# Side-chain changes in a nanobody against a Phnomibacter copper chaperone

The starting design was a 117-residue nanobody, modelled with its three CDR loops against helices and adjoining loops of a copper chaperone from Phnomibacter. All structures and binding outcomes here were computed, not measured.

Target sequence, possibly a single domain: MKVLYSFLVLLLMTTAAQAQQPKQQRAEIKVPQATCEPCKQIIEQMAPKYVDGLIKINVIFKRGVVQVTWYPDRTNLEEIKTAIANAGFDADDVTANPDTYKKLPACCKKPEATPSPK

Starting nanobody, numbered sequentially: DVQLVESGGGVVQPGGSLRLSCVASGYTVSTVVNGWYRQAPGKEREKVAHIYFSGTTFYADSAKGRFTISRDESKNTVYLQMNSLRPEDTAAYYCRAIDFPTMADYWGQGTLVTVSS

The two are predicted to dock like this:
Amino acid sequence: MKVLYSFLVLLLMTTAAQAQQPKQQRAEIKVPQATCEPCKQIIEQMAPKYVDGLIKINVIFKRGVVQVTWYPDRTNLEEIKTAIANAGFDADDVTANPDTYKKLPACCKKPEATPSPK
Amino acid sequence: DVQLVESGGGVVQPGGSLRLSCVASGYTVSTVVNGWYRQAPGKEREKVAHIYFSGTTFYADSAKGRFTISRDESKNTVYLQMNSLRPEDTAAYYCRAIDFPTMADYWGQGTLVTVSS
Repeated sequence: MKVLYSFLVLLLMTTAAQAQQPKQQRAEIKVPQATCEPCKQIIEQMAPKYVDGLIKINVIFKRGVVQVTWYPDRTNLEEIKTAIANAGFDADDVTANPDTYKKLPACCKKPEATPSPK
Repeated sequence: DVQLVESGGGVVQPGGSLRLSCVASGYTVSTVVNGWYRQAPGKEREKVAHIYFSGTTFYADSAKGRFTISRDESKNTVYLQMNSLRPEDTAAYYCRAIDFPTMADYWGQGTLVTVSS
């Protein structure tokens, strides 16, 4: 009984010492264009292809935000924002690629400014 | 079809330089993310560098300050300038293109870089 406890404690201590968790960072990115399900699908499919070290990505299209988690030794927030912008979405201060923007579904494009009342 | 063809690999002494080229066909560079990856024997393939639509570049920590990714849209060519090479840079180097909106992922066949005395 006491020898078994010592063996288990030693295994747990060595496992914890060997199983160092990689550092993770989290952020929320403002993506005002991300307002419909198709926008969510595009961002959640494309960003992981562009960005090595992206752990989680979740578009909350009701708020126009993207929640991200990543390994900081493999990528950073600026690359993640740039990747979203390469897919045609303004991401915080990073302006969307105009060529990919043209290829987005209509619900993912910016509304026309000052439309006439109907 | 999309094709990526790497060239410029070879054998070089430590501290030397090489310039890798990746000639692309079958896509429009302005919508594609380009990258260089490498795989050493017995290791996983790892990112070296990416270049995005704006010309903005991102590097792995191991490449920062020594390697430069660039592209020439008129030649449909992506480059990796590698300076101050070390034995641990020995690997097969692969060009990558990630297309939009297809989400297609294209890889070249690779070019071998060997850094040894």

At the centre, the binder's Tyr52 lay among target Tyr50, Glu79, Thr82, Ala83 and Asn86, flanked in CDR2 by Phe53 and Phe58. The binder's Lys47 and His50 also engaged target Glu79. CDR1 reached target Asn97 and Asp99, while CDR3 covered target Ile42, Met46 and Lys49. Each trial changed the incumbent, the best design up to that point.

## Y52K/D99V/F100Y

Y52K/D99V/F100Y left the nanobody much less likely to bind, by the model. No reliable pose emerged. The binder's Asp99 had made no steady contact, whereas its Tyr52 and Phe100 had each touched several target residues. Replacing the central ring with a flexible, charged lysine was a plausible cause, though not an isolated one.

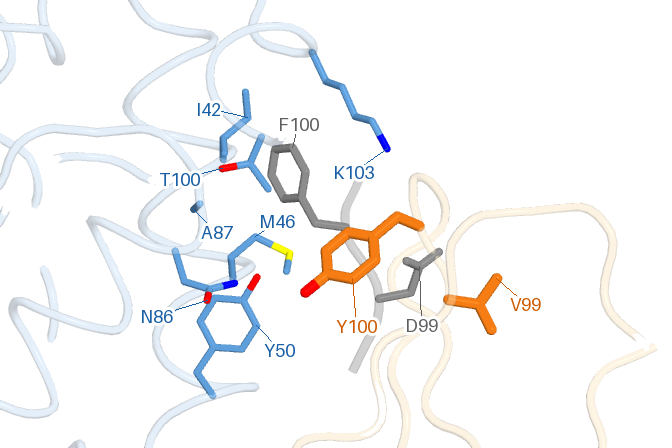
F100Y and D99V overlaid on the earlier pose near target Ile42, Tyr50 and Thr100, with old side chains gray, new ones orange and target residues blue. Only one of the repeated predictions is pictured each time, with dashes for its possible hydrogen bonds; some don't hold up in repeat predictions, and the text doesn't count them.

## S30H/Y52V

The model judged S30H/Y52V far less likely to bind and could not place it with confidence. The binder's Ser30 had hydrogen-bonded to target Asn97 and Asp99. Valine at 52 was probably too short to span the surface that tyrosine had covered.

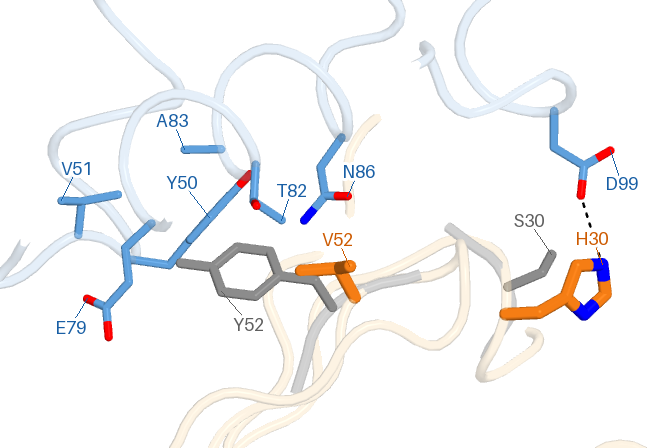
Y52V and S30H with target Tyr50, Glu79, Asn86 and Asp99.

## F53I/F100I

With F53I/F100I, binding became less likely in the model. The binder's Ile53 kept target Asn86 but lost Ala85, Ala96 and Asn97. Its Ile100 shifted from target Ile42, Thr100 and Leu104 toward Tyr50 and Asn86, and CDR1 lost its hydrogen bonds. Branched side chains apparently lacked the reach of the rings.

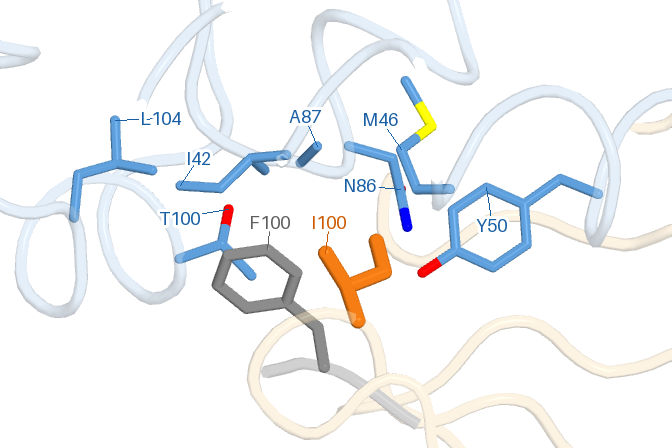
F100I with target Ile42, Tyr50, Ala87 and Leu104.

## Y52N/D105H

Y52N/D105H was much less likely to bind, by the model. The nanobody docked differently, its Asn52 hydrogen-bonding to target Asp90 and its His105, formerly an aspartate grazing target Lys49, to Thr82. These bonds apparently could not compensate for the lost central packing.

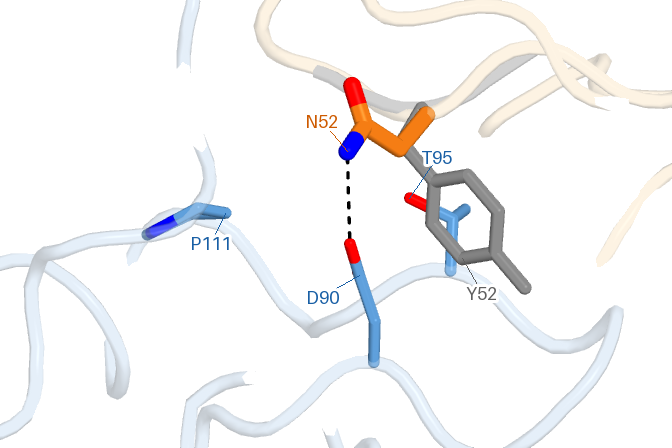
Y52N near target Asp90, Thr95 and Pro111, with the old binder laid onto the variant's pose.

## S30H/Y52F

S30H/Y52F lowered the modelled likelihood of binding. The binder's Phe52 retained most of the tyrosine's packing but, lacking a hydroxyl, lost the hydrogen bonds to target Glu79 and the Tyr50 backbone. Its His30 made neither of the serine's bonds and found no steady partner. Either loss could have mattered.

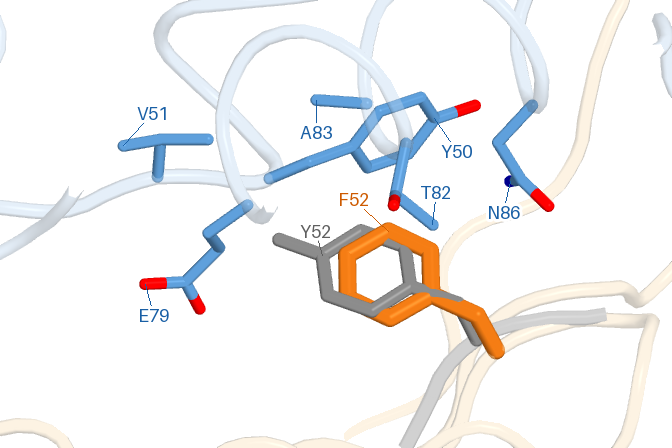
Y52F with target Tyr50, Glu79, Thr82 and Asn86.

## V33M/F58W/I98L

V33M/F58W/I98L was predicted to be far less likely to bind. No dependable pose was found. The binder's Val33 and Ile98 had both rested on target Tyr50, and its Phe58 on Glu78, Glu79 and Thr82. Larger or differently branched side chains may have crowded these sites.

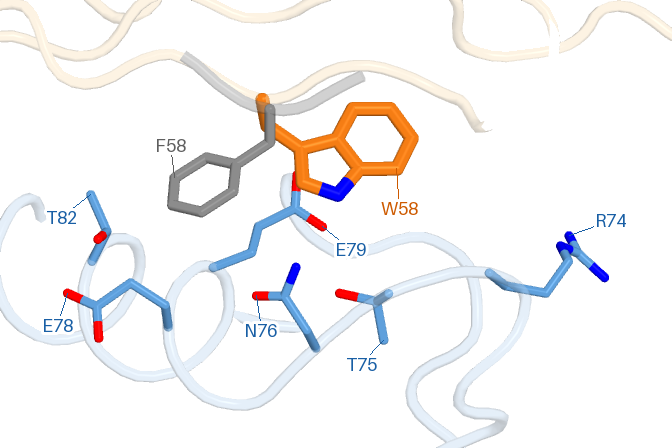
F58W with target Arg74, Glu78, Glu79 and Thr82.

## Y52R/F53L

By the model, Y52R/F53L made binding much less likely. The binder lost two adjacent rings that had rested on target Asn86, and its pose became uncertain. Arginine could in principle pair with target Glu79, but charge seemed a poor substitute for a flat packing surface.

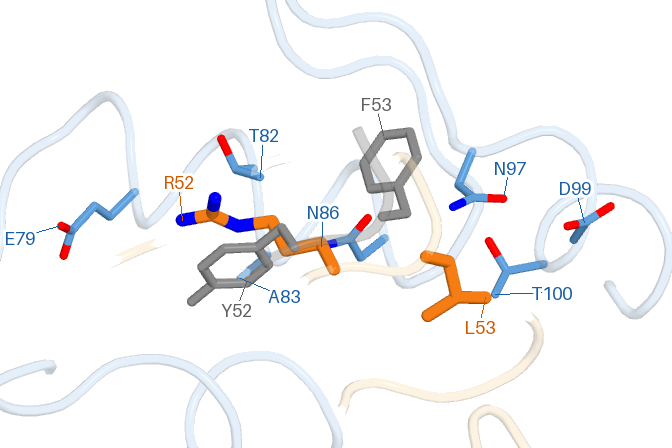
Y52R and F53L with target Glu79, Thr82, Asn86 and Asn97.

## F53W/T56R

F53W/T56R was more likely to bind, by the model, and became the incumbent. The binder's Trp53 added target Thr82 while keeping Ala85, Asn86 and Asn97, though not Ala96 or the backbone bond to Asn86. Where its Thr56 had made no steady contact, the long, positive Arg56 formed a salt bridge with target Glu78. The binder's Asp61 also gained a backbone bond with target Asp73. Together these gains apparently outweighed the loss of CDR1's hydrogen bonds.

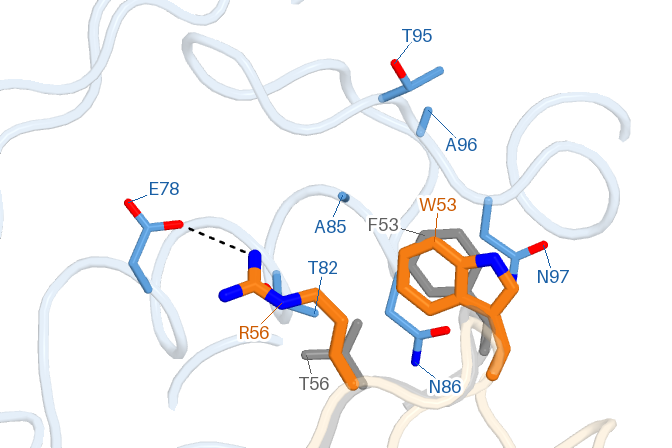
F53W and T56R with target Glu78, Thr82, Ala85 and Asn86.

## S54N/P101L/M103E

S54N/P101L/M103E raised the modelled likelihood of binding, and all three changes were carried forward. The binder's Glu103 kept the methionine's contact with target Met46, turned packing on Lys49 into a salt bridge and made a backbone bond to Tyr50. Its Leu101 added target Thr100 to the proline's contact with Lys103, while its Asn54 only brushed Thr82. Contacts around target Tyr50 rearranged, and the binder's Arg56 gained a hydrogen bond to target Thr82, so no single change could be credited.

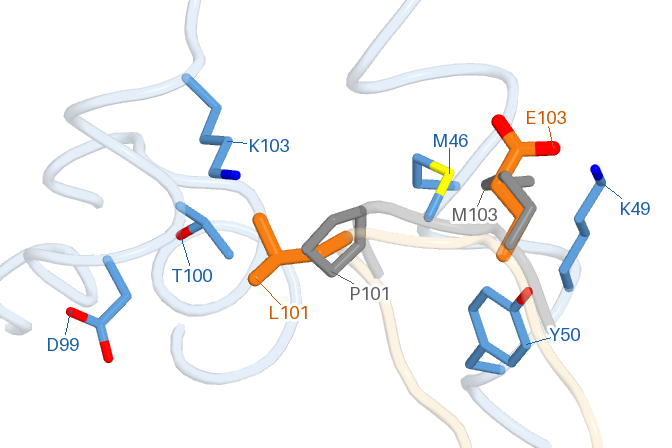
M103E and P101L with target Met46, Lys49, Thr100 and Lys103.

## W53L/R56T/E103M

The model rated W53L/R56T/E103M far less likely to bind than the incumbent. Restoring threonine and methionine removed the salt bridges to target Glu78 and Lys49, and the binder's Leu53 no longer covered target Thr82 or Ala85. The backbone bond to target Asp73 also disappeared. Charge pairing and packing probably suffered together.

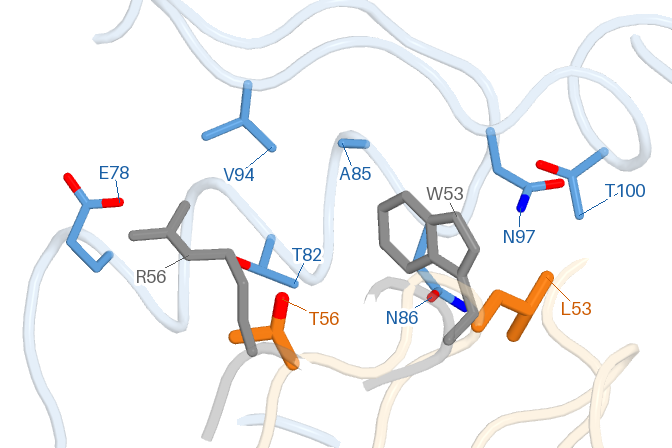
W53L and R56T with target Glu78, Thr82, Ala85 and Asn86.

## R56F/R96K

R56F/R96K was less likely to bind, by the model. The binder's Phe56 lay against target Glu78, Glu79 and Thr82 but could form neither of the arginine's polar bonds, and its Phe58 lost two contacts. Its Lys96 gave up only faint contact with target Lys49 and Tyr50. Although CDR1 regained some hold, the acidic patch seemed to prefer a positive partner.

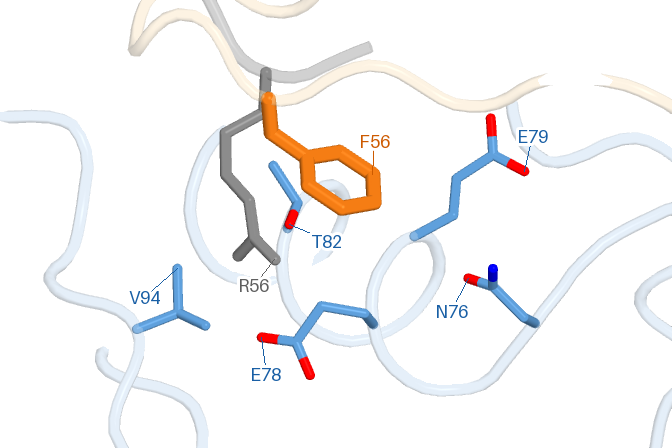
R56F with target Glu78, Glu79 and Thr82.

## Y52F/F100Y

Y52F/F100Y made binding more likely in the model, and this variant became the incumbent. The binder's Phe52 gave up the hydrogen bond to target Glu79 but extended its packing to Tyr50 and Asn86, and its His50 regained a bond to the target Tyr50 backbone. Its Tyr100 exchanged target Met46, Ala83 and Ala87 for the more polar Asn97 and Thr100, plausibly suiting the hydroxyl. Both changes had appeared in losing variants, so their value probably depended on the accompanying residues.

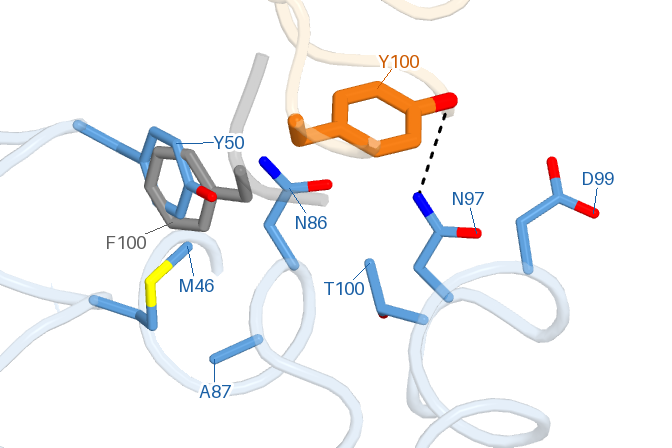
F100Y with target Met46, Tyr50, Asn97 and Thr100.

## W53N/F58L

After W53N/F58L, the model found binding much less likely. It offered no trustworthy pose. The binder's Trp53 and Phe58 had both leaned on target Thr82, and the smaller replacements presumably left that helix poorly covered.

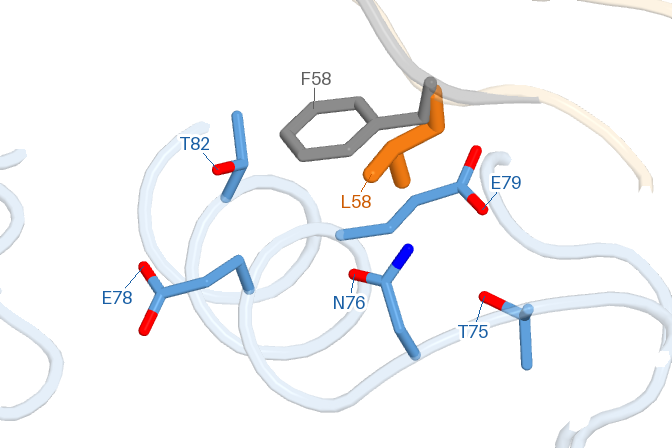
F58L overlaid on the earlier pose near target Glu78, Glu79 and Thr82.

## F58W/L101Q

F58W/L101Q sharply reduced the predicted likelihood of binding. The binder's Trp58 moved off target Glu78 and Thr82 toward Arg74 and Thr75, and its Phe52 lost target Ala83 and Asn86, suggesting that the larger ring displaced CDR2. New polar contacts, from the binder's Gln101 to target Asp99 and its Arg56 to target Asp93, did not compensate.

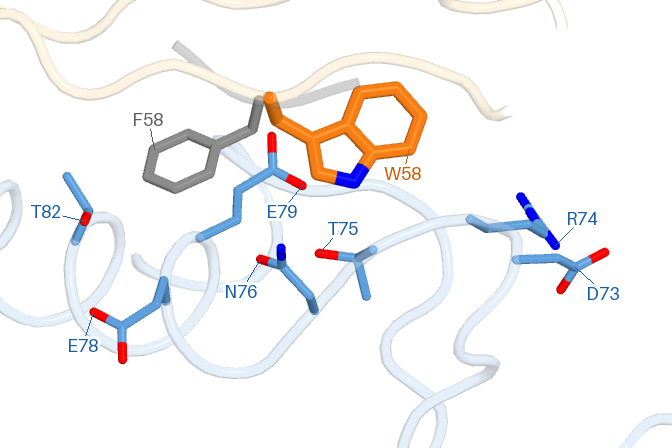
F58W with target Arg74, Thr75, Glu78 and Thr82.

## R56T/Y100F/L101A

Modelled binding was less likely with R56T/Y100F/L101A. The binder's Thr56 lost the arginine's bonds to target Glu78 and Thr82, and its Ala101 lost the leucine's packing on target Asp99. Its Phe100 traded target Asn97 for Met46 and Ala87. Position 56 was a likely contributor, since every variant that removed its arginine fell behind.

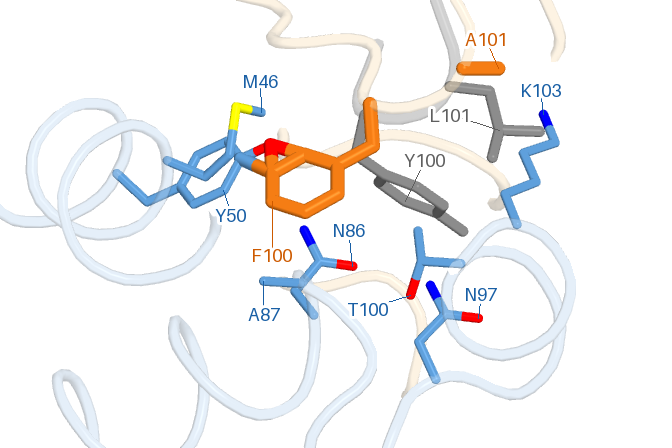
Y100F and L101A with target Met46, Asn97, Thr100 and Lys103.

## F52Q/F58H/L101I

F52Q/F58H/L101I was far less likely to bind, according to the model. Its placement was unresolved. The binder's two phenylalanines had packed on target Glu79 and Thr82, and making both polar seemed more disruptive than reshaping the leucine beside target Asp99.

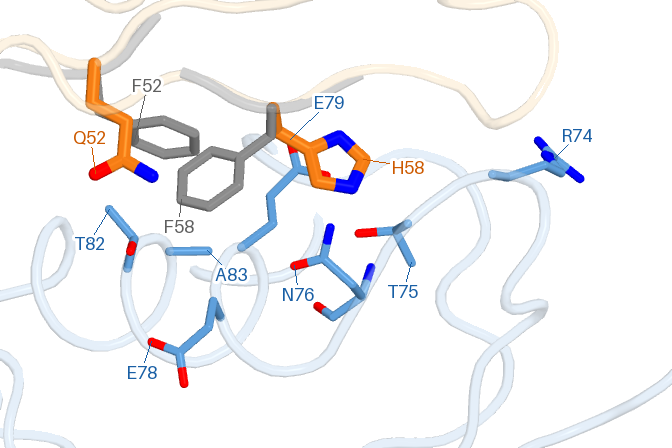
F52Q and F58H overlaid on the earlier pose near target Glu78, Glu79, Thr82 and Ala83.

## F52L/Y59R

The model gave F52L/Y59R a much lower chance of binding. Again no pose was convincing. Leucine kept binder position 52 hydrophobic but removed the ring, suggesting that shape mattered. However, the binder's Tyr59 had grazed target Arg74, so an arginine there might also have been repelled.

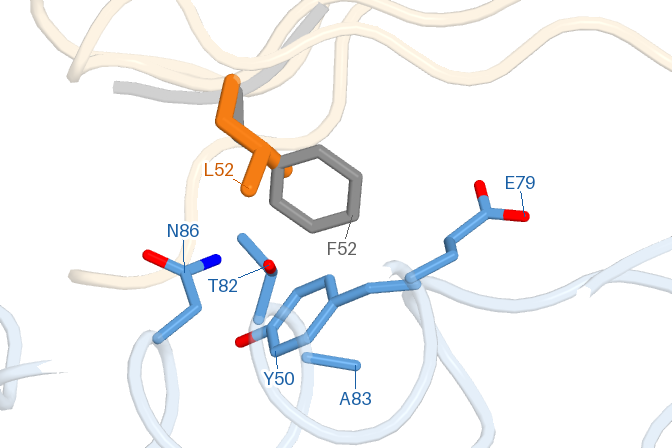
F52L overlaid on the earlier pose near target Tyr50, Glu79, Ala83 and Asn86.

## W53L/Y100F

W53L/Y100F was much less likely to bind, by the model. The binder's Leu53 touched only target Asn86, losing Thr82, Ala85 and Asn97. Its Phe100 withdrew from target Asn86 and Asn97 toward Met46, and its Leu101 left target Asp99. The stretch around target Asn97 thus lost its cover, a plausible reason for the decline.

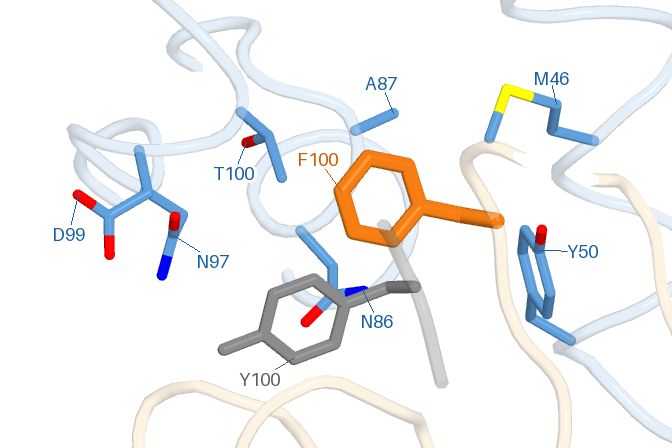
Y100F with target Met46, Tyr50, Asn86 and Asn97.

## The final design and what the target favored

The best design came from the Y52F/F100Y trial and carried Y52F/F53W/S54N/T56R/F100Y/P101L/M103E relative to the start. By the model it was far more likely to bind than the starting nanobody, with a confidently predicted interface.

Final sequence: DVQLVESGGGVVQPGGSLRLSCVASGYTVSTVVNGWYRQAPGKEREKVAHIFWNGRTFYADSAKGRFTISRDESKNTVYLQMNSLRPEDTAAYYCRAIDYLTEADYWGQGTLVTVSS

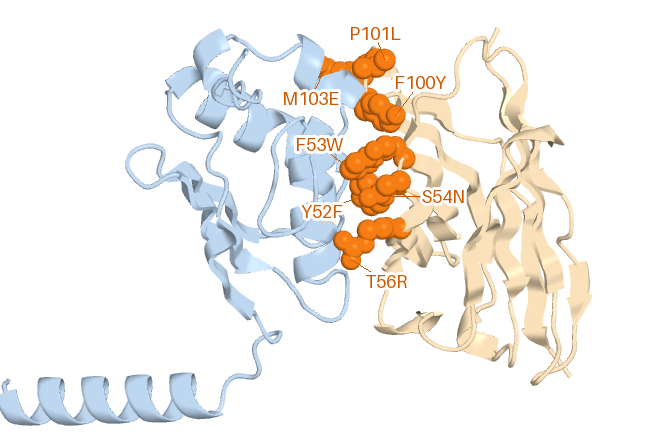
The whole final complex, with the target pale blue, the binder pale orange and side chains that differ from the start as orange spheres.

The predictions favored aromatic cover of the target helix from Glu78 to Asn86, together with neighbouring Tyr50. That meant phenylalanine or tyrosine at binder position 52, a large ring such as tryptophan at 53, and phenylalanine at 58. Around this core they favored polar partners for the target's acids: the binder's Arg56 for Glu78, and its Lys47 and His50, never varied, for Glu79.

In CDR3, the preferred combination placed Tyr100 between target Tyr50 and Asn97, Leu101 against target Asp99, and Glu103 on target Met46. The glutamate's salt bridge to target Lys49 did not persist in the final model, and CDR1's original hydrogen bonds appeared dispensable.

The predictions argued against non-aromatic residues at binder positions 52 and 53, against tryptophan, leucine or histidine at 58, and against removing the positive charge at 56. Because every trial combined changes, these preferences were inferences from recurring patterns rather than isolated effects.